# Antibody Fv variants against a Wolfebacteria protein

The target is a pyridoxamine 5'-phosphate oxidase N-terminal domain-containing protein from Candidatus Wolfebacteria.

Target sequence: MNLTEKQKELLNRRKVVALATASKDADPQVTFVEINLVEDDDLVFTDNQMTTARNNILENGKVVLMAFEQDYGYCLKLFGTAQYHTGGERFEYVKHLADNEGFSPRAAVVITIEHVIEFS

Starting Fv, numbered sequentially along each chain: VH: QVQLLQSGAELVRPGSSVKISCKASGYDFTAAYIHWVKQRPGQGLEWIGQIFLFIGAVHYNGNFRDKATLTADKSSSTAYMHLSSLTSEDSAVYFCARQLVSRPYNFYWGQGTLVTVSA VL: DIQMTQSPASLSVSVGETVTITCRASENIDDALIWYQQKQGKSPQLLVYAASNLLDGVPSRFSGSGSGTQYSLKINSLQSEDFGSYYCQHAYDEPITFGAGTKLEIK

Predicted complex (target, then binder):
């Protein structure tokens, strides 16, 4: 599904989000990630060193992201499916990010957004 | 380009306090942790604590919980460490280091701040 | 907390020799290990991340290896600019901790 311009504006400005994943046994995990690219229906971030979250994504891909204004006056809960890319266009994109200079990313994580809940 | 510029050397008396600053530029200040690390002369690196700038959450090494207080000012992109009740054991170089949230190996170190506690 | 046991504490070696520095973690850190070089009076400089990946610009005579709890930094054909102190650090969990360091001195 396509993100609205207001939703994209928040995600482009408030790039650090909470990422929730779970194992197939429903063992939950939450971590913070930095969004590197916001598309109409996709989000992309770099993986260098995720552990449990990576294993969960590889196992089932189900994720929830939470983004919010600093004052919590506008929040997004983003439900989607994560894919782990070790090659291709999205991987090349993260490899060439200025913030990745000098490092070799392990993957690009691409999240296809399936639905969004807004709170204001 | 990333830059962490720490405040200058401090010469202080025992029992006093000092506040060290770490001014950041060249990256999203809130998308990172700031760590503080102590190094006494000729000694190794000792982790003091971290502040997660996105939410302002702080985590301390237990040995420093009553010694150090970590804060930050987002408007000036500056992290601070306050050291209290100084003794000669607090004489050291103190580093700030930035760790990116989603790239946890991406550390960038400040130049260090020398604190000398002398009667 | 995860303890990092680094050895040796010091080495006295000649230019051209090969050295190995080891770091043992008290529990599995799943390759979340960083190696630093620190020159006298300078900040630590990152050499190796994720146990085995060289930061761009680090000479290929440096290499990192290991897995689980056991890790090594190897310097082949040591050069005069390689003398200084070396530290391991884990980035697996909070708090981050460091090895005690290895001083590498010219013989």
């Amino acid at each position: 599904m396509n993100l609205t311009e207001k939703q994209k504006e928040l995600l482009n400005r408030r790039k650090v989000v909470a990422l929730a994943t779970a194992s197939k046994d429903a063992d939950p995990q939450v971590t913070f990630v930095e969004i590197n690219l916001v598309e109409d229906d996709d989000l992309v971030f770099t993986d260098n060193q995720m552990t449990t979250a990576r294993n969960n994504i590889l196992e089932n891909g189900k994720v929830v992201l939470m983004a919010f204004e600093q004052d919590y006056g506008y929040c997004l809960k983003l439900f989607g499916t994560a894919q782990y890319h070790t090659g291709g266009e999205r991987f090349e994109y993260v490899k060439h990010l200025a913030d990745n200079e000098g490092f070799s990313p392990r993957a690009a994580v691409v999240i296809t957004i399936e639905h969004v809940i807004e709170f204001s | 380009q990333v830059q962490l510029l720490q405040s200058g050397a401090e010469l202080v008396r025992p029992g006093s306090s000092v506040k060290i600053s770490c001014k950041a530029s060249g990256y999203d200040f809130t998308a990172a942790y700031i760590h503080w690390v102590k190094q006494r002369p000729g000694q190794g690196l000792e982790w003091i604590g971290q502040i997660f700038l996105f939410i302002g959450a702080v985590h301390y090494n237990g040995n420093f919980r009553d010694k150090a207080t970590l804060t930050a000012d987002k408007s000036s992109s500056t992290a601070y460490m306050h050291l209290s009740s100084l003794t000669s054991e607090d004489s050291a170089v103190y580093f700030c280091a930035r760790q990116l949230v989603s790239r946890p190996y991406n550390f960038y170190w400040g130049q260090g701040t020398l604190v000398t506690v002398s009667a | 907390d995860i303890q990092m046991t680094q050895s040796p504490a010091s080495l006295s070696v000649s230019v051209g020799e090969t050295v190995t520095i080891t770091c043992r973690a008290s529990e599995n850190i799943d390759d979340a290990l960083i190696w630093y070089q620190q020159k006298q009076g300078k900040s630590p400089q990152l050499l190796v991340y994720a146990a085995s990946n060289l930061l761009d610009g680090v000479p290929s005579r440096f290499s990192g290896s290991g897995s689980g709890t056991q890790y090594s930094l190897k310097i082949n054909s040591l050069q005069s600019e390689d003398f200084g102190s070396y530290y391991c650090q884990h980035a697996y969990d909070e708090p981050i901790t460091f090895g005690a360091g290895t001083k590498l001195e010219i013989k």

All structures and effects on binding are computed predictions, and none has been confirmed by experiment.

## VH Ala57Ile + Arg103Leu

VH Ala57 makes no steady target contact. VH Arg103, in CDR-H3, forms salt bridges with the target's Glu34 and Asp99, hydrogen-bonds to Asn100 and touches Thr46. The variant is predicted to improve binding and becomes the parent.

Ile57 also lacks steady contact, while Leu103 lies against target Asn48 and Phe103, and VH Leu100 reaches Asp99. The salt bridges appear dispensable, though neither replacement is tested alone.

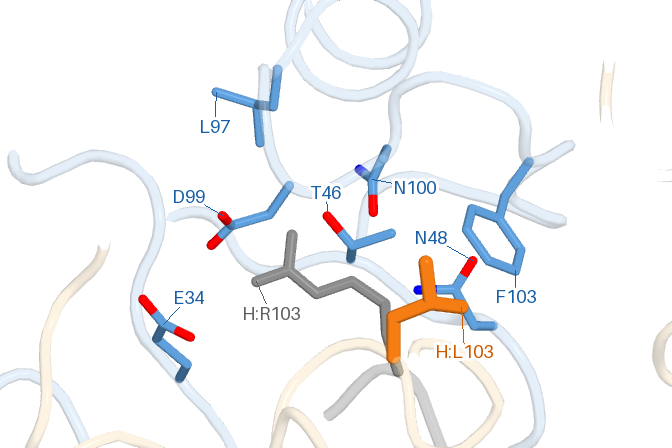
VH Arg103Leu near target Glu34, Asn48, Asp99 and Phe103, with the old side chain gray, the new one orange and target residues blue. Here and below, any dashes link polar atoms that lie close in one sampled model; the text goes by what most predictions agree on, which may be fewer bonds.

## VH Val101Tyr + Tyr105Gln

VH Val101 touches the target's Phe32 and Val33, and VH Tyr105 rests against Gln49 and hydrogen-bonds to it. Replacing both is predicted to impair binding severely.

The model cannot place this Fv reliably, so its contacts are unknown. Crowding at 101 or loss of the ring at 105 could be responsible.

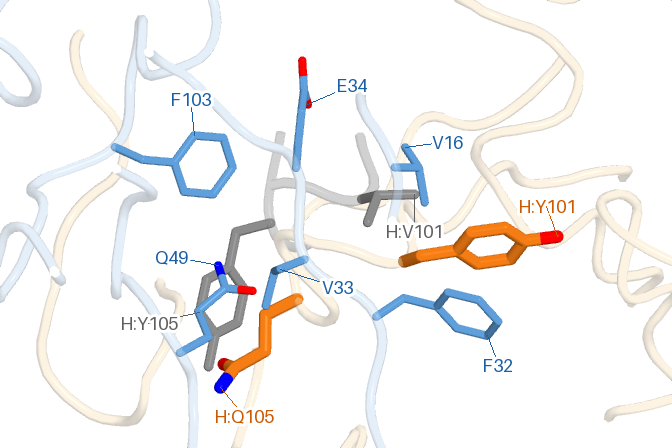
VH Val101Tyr + Tyr105Gln with target Phe32, Val33 and Gln49.

## VH Leu103Asn + Tyr105Phe

VH Leu103 contacts target Asn48 and Phe103, while VH Tyr105 engages Gln49. This pair is predicted to improve binding greatly and is carried forward.

Asn103 keeps the leucine's contacts and adds hydrogen bonds to target Asn100 and the Asp99 backbone. Phe105 gives up the Gln49 hydrogen bond but touches both Gln49 and Phe103, and VH Ser102 switches its hydrogen bond from Glu34 to Asp99. A short amide and a nonpolar ring may each suit these loops better.

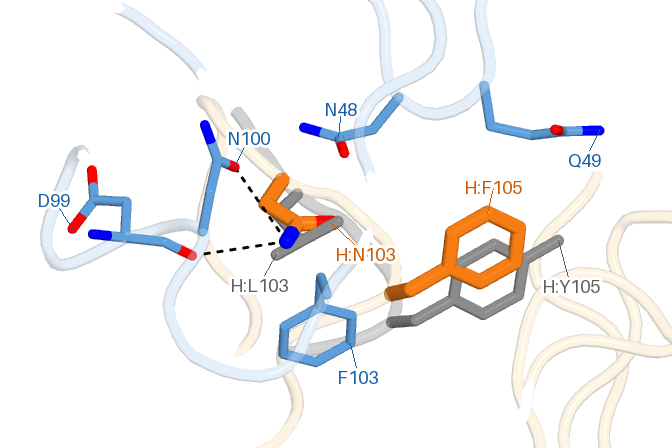
VH Leu103Asn + Tyr105Phe with target Asn48, Gln49, Asp99, Asn100 and Phe103.

## VH Phe54Leu

VH Phe54, in CDR-H2, lies against the target's Arg14, Val16 and Phe68. Leucine here is predicted to impair binding, so the parent stays.

Leu54 retains only Val16, and neighboring VH Ile55 also loses Phe68. The broad ring probably spans this patch in a way leucine cannot.

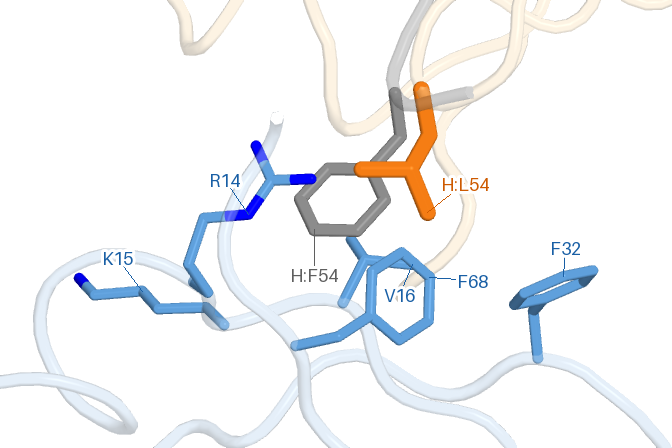
VH Phe54Leu with target Arg14, Val16 and Phe68.

## VH Leu100Tyr + VL Ala32His

VH Leu100 touches target Asp99, and VL Ala32 touches Gln49. Together, the replacements are predicted to impair binding sharply.

Both contacts persist, and His32 adds a hydrogen bond to the Gln49 backbone. VH Asp28, however, loses a salt bridge with target Lys15. The larger side chains may shift the Fv, but the contacts do not fully explain the drop.

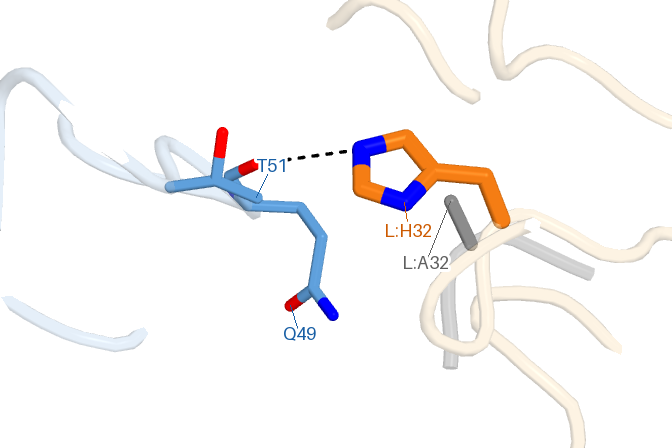
VL Ala32His with target Gln49 and Thr51.

## VH Leu100His + Val101Ile

In the parent, VH Leu100 meets target Asp99, and VH Val101 meets Val16 and Val33. The variant is predicted to impair binding heavily.

His100 hydrogen-bonds to target Glu34, and Ile101 adds Phe32. Meanwhile, VH Asp28 trades its Lys15 salt bridge for a position near the like-charged Glu34, and VH Ile55 leaves Phe68. That rearrangement may outweigh the gains.

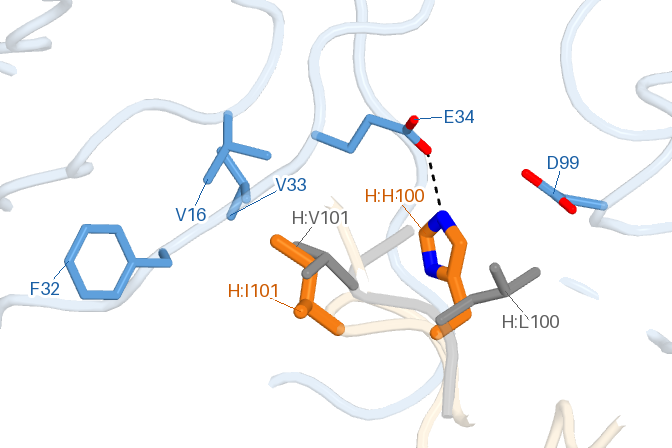
VH Leu100His + Val101Ile with target Val16, Phe32, Glu34 and Asp99.

## VH Val101Ile + VL Ala91Ile

VH Val101 sits on the target's Val16 and Val33, whereas VL Ala91 has no steady contact. Predicted binding is essentially unchanged, and the parent is retained.

Ile101 touches only Val33, and Ile91 gains nothing. Since isoleucine at 101 is tolerated here, His100 is the likelier cause of the previous variant's loss.

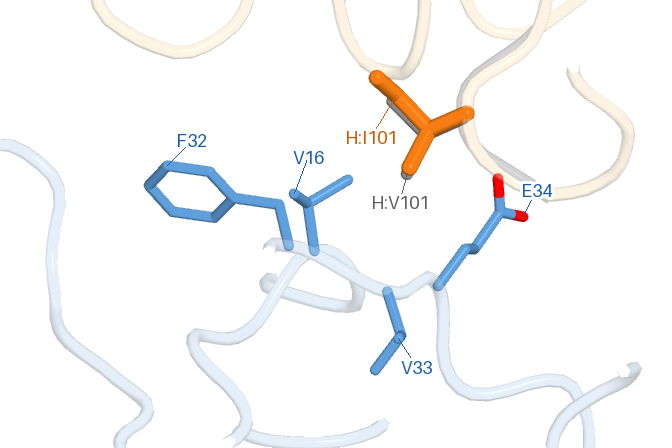
VH Val101Ile with target Val16, Phe32, Val33 and Glu34.

## VH Asn103Gln + Phe105Glu

VH Asn103 hydrogen-bonds to target Asn100 and the Asp99 backbone and touches Asn48 and Phe103. VH Phe105 contacts Gln49 and Phe103. Changing both is predicted to impair binding by a wide margin.

Gln103 hydrogen-bonds to Asn48 instead, and Glu105 loses target Phe103. The longer amide probably misses the geometry that suits asparagine, while a carboxylate is a poor partner for an aromatic ring.

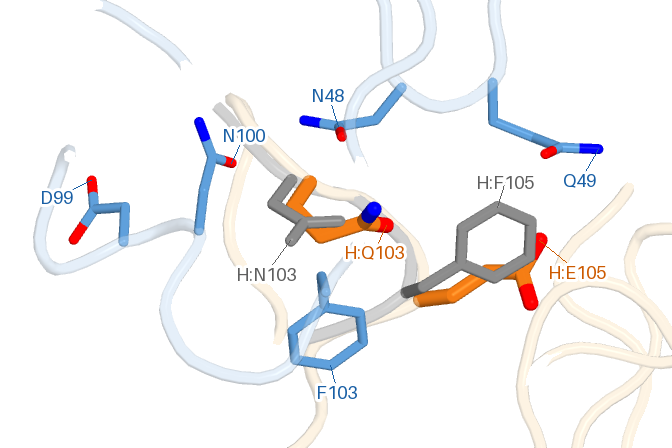
VH Asn103Gln + Phe105Glu with target Asn48, Gln49, Asp99, Asn100 and Phe103.

## VH Phe54Ile + Ser102Asp

VH Phe54 covers target Arg14, Val16 and Phe68. VH Ser102 lies against Glu34 and Asp99, hydrogen-bonding to Asp99 and, through its backbone, to Asn48. The combination is predicted to impair binding.

Ile54 loses Phe68. Asp102 gains a hydrogen bond to target Asn36 but puts a negative charge beside Glu34 and Asp99. Both reduced packing and repulsion could contribute.

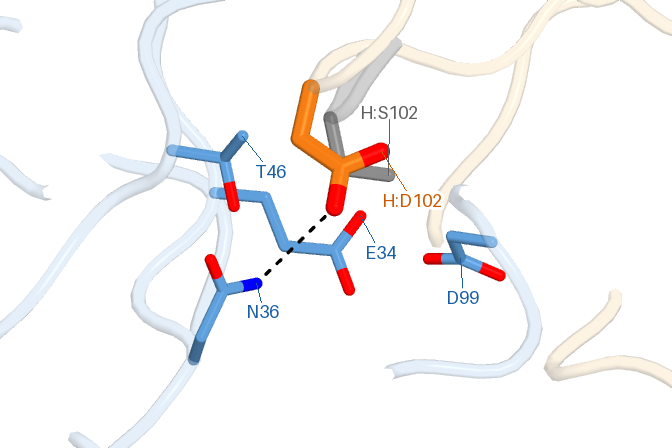
VH Ser102Asp with target Glu34, Asn36, Thr46 and Asp99.

## VH Phe105Trp

VH Phe105 contacts the target's Gln49 and Phe103. Tryptophan is predicted to improve binding, making this variant the new parent.

Trp105 keeps both partners, extends to target Asn48 and hydrogen-bonds to its backbone, although VH Asn103 no longer touches Phe103. The indole likely helps by combining a wider aromatic surface with a hydrogen-bond donor.

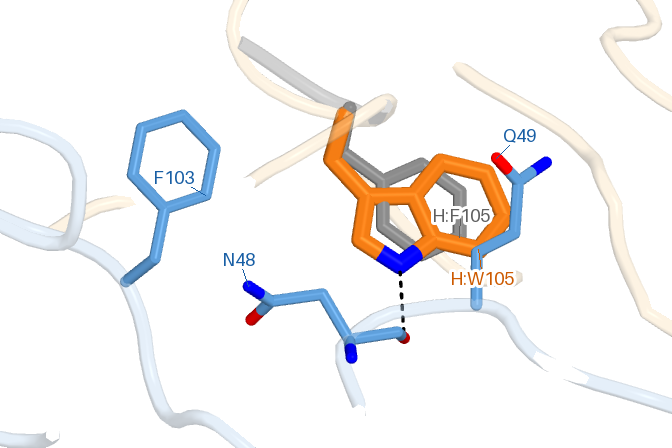
VH Phe105Trp with target Asn48, Gln49 and Phe103.

## VH Phe54Leu + VL Tyr49Ile

VH Phe54 rests on target Arg14, Val16 and Phe68. The framework residue VL Tyr49 touches Phe103 and hydrogen-bonds to the Ser104 backbone. These replacements are predicted to impair binding.

Leu54 touches Val16 and Phe32, while Ile49 keeps Phe103 but has no hydroxyl for Ser104. VH Asn103 also loses its bond to Asn100. Leu54 is unfavorable alone, so the cost of Ile49 is uncertain.

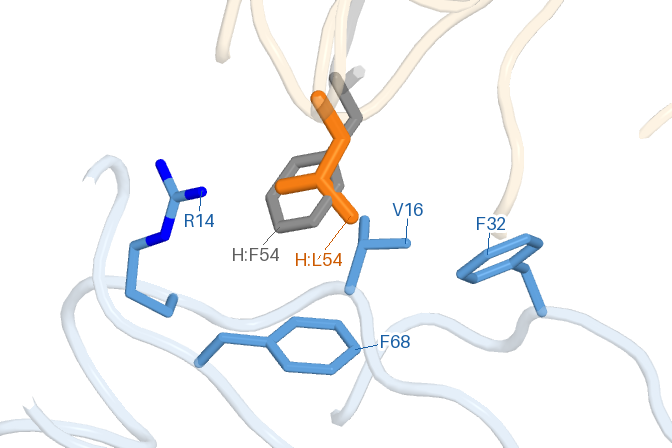
VH Phe54Leu with target Arg14, Val16, Phe32 and Phe68.

## VH Ser102Arg + VL Leu55Met

VH Ser102 sits by target Glu34 and hydrogen-bonds to Asp99, and VL Leu55 touches Gly102 and Phe103. The pair is predicted to impair binding.

Arg102 forms salt bridges with Glu34 and Asp99 but approaches the positive Lys15, and Met55 loses Gly102. Hydrogen bonds from VH Asn103 to Asn100 and from VL Asp56 to Gly102 disappear. These disruptions may cost more than the charge pairing returns.

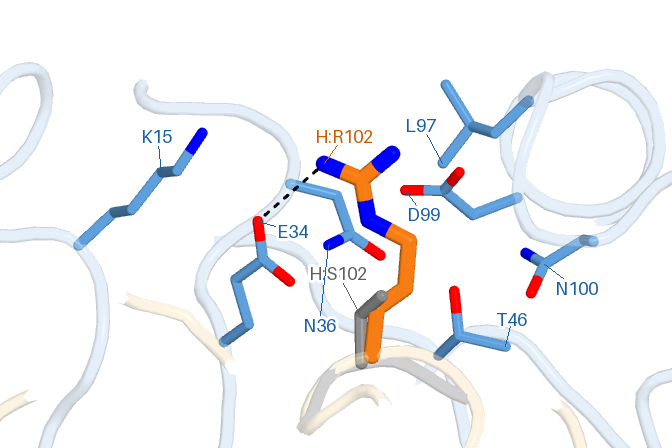
VH Ser102Arg with target Lys15, Glu34, Asn36 and Asp99.

## VH Phe54Met + VL Leu55Glu

VH Phe54 spans target Arg14, Val16 and Phe68, while VL Leu55 covers Gly102 and Phe103. Exchanging both is predicted to impair binding.

Met54 holds only Val16, and Glu55 merely grazes its partners. Thinner nonpolar contact at both sites is the likely reason.

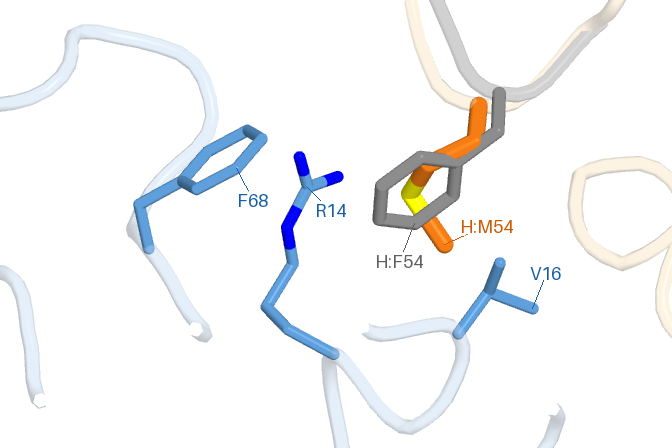
VH Phe54Met with target Arg14, Val16 and Phe68.

## VL Asp56Ile

VL Asp56 touches target Gly102, and their backbones share a hydrogen bond. Isoleucine leaves predicted binding about the same and is not adopted.

Ile56 preserves both interactions, suggesting that the main chain matters more here than the side chain.

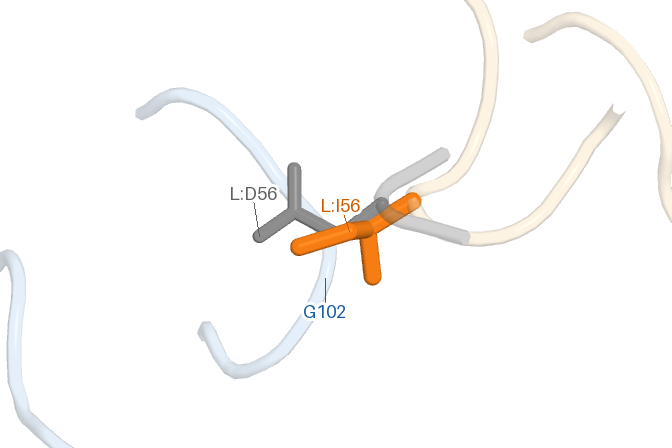
VL Asp56Ile with target Gly102.

## VH Phe54Leu + Pro104His

VH Phe54 contacts target Arg14, Val16 and Phe68, and VH Pro104 rests against Gln49. This variant is predicted to impair binding.

Leu54 again loses Arg14 and Phe68. His104 gains a backbone hydrogen bond to Gln49, but VL Ala91 loses its own, and VH Asn103 releases Asn100. Leu54 could account for the decline, leaving the effect of His104 unresolved.

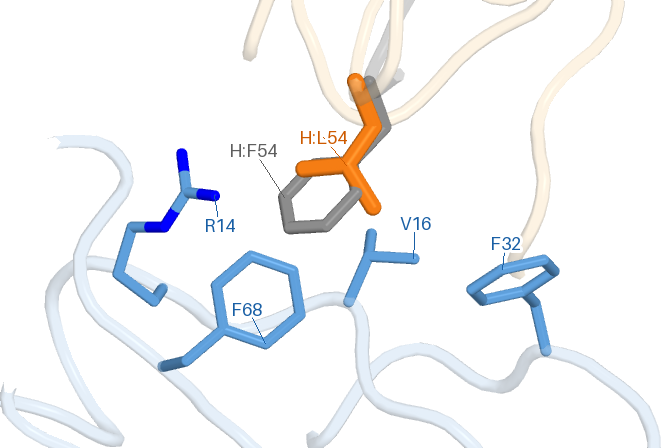
VH Phe54Leu with target Arg14, Val16, Phe32 and Phe68.

## Final design and target preferences

The best design carries VH Ala57Ile + Arg103Asn + Tyr105Trp. Its interface is modelled with confidence, and it is predicted to bind far better than the starting Fv.

Final sequence: VH: QVQLLQSGAELVRPGSSVKISCKASGYDFTAAYIHWVKQRPGQGLEWIGQIFLFIGIVHYNGNFRDKATLTADKSSSTAYMHLSSLTSEDSAVYFCARQLVSNPWNFYWGQGTLVTVSA VL: DIQMTQSPASLSVSVGETVTITCRASENIDDALIWYQQKQGKSPQLLVYAASNLLDGVPSRFSGSGSGTQYSLKINSLQSEDFGSYYCQHAYDEPITFGAGTKLEIK

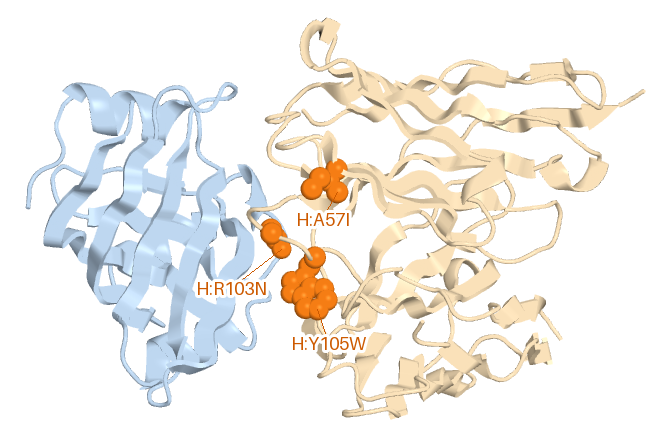
The whole final complex, with the target pale blue, the Fv pale orange and side chains that differ from the start as orange spheres.

The predictions favor an interface centered on CDR-H3 and supported by CDR-H2 and VL. The clearest preferences, each backed by a single replacement, are aromatic: VH Trp105 against target Asn48, Gln49 and Phe103, and VH Phe54 across Arg14, Val16 and Phe68.

Evidence from paired replacements favors small, neutral polar residues near target Asp99 and Asn100, namely VH Ser102 and Asn103, with aliphatic residues at VH 100 and 101. It also supports keeping VL Tyr49 and Leu55 on the target's Gly102–Ser104 loop. VL 56 binds through its backbone and appears more permissive.

The predictions argue against nonaromatic residues at VH 54 and, less directly, against rings at VH 100 or 101, either charge at VH 102, glutamine or glutamate at VH 105, and glutamate at VL 55. Although target Glu34 and Asp99 are acidic, the favored design meets them with neutral groups rather than salt bridges.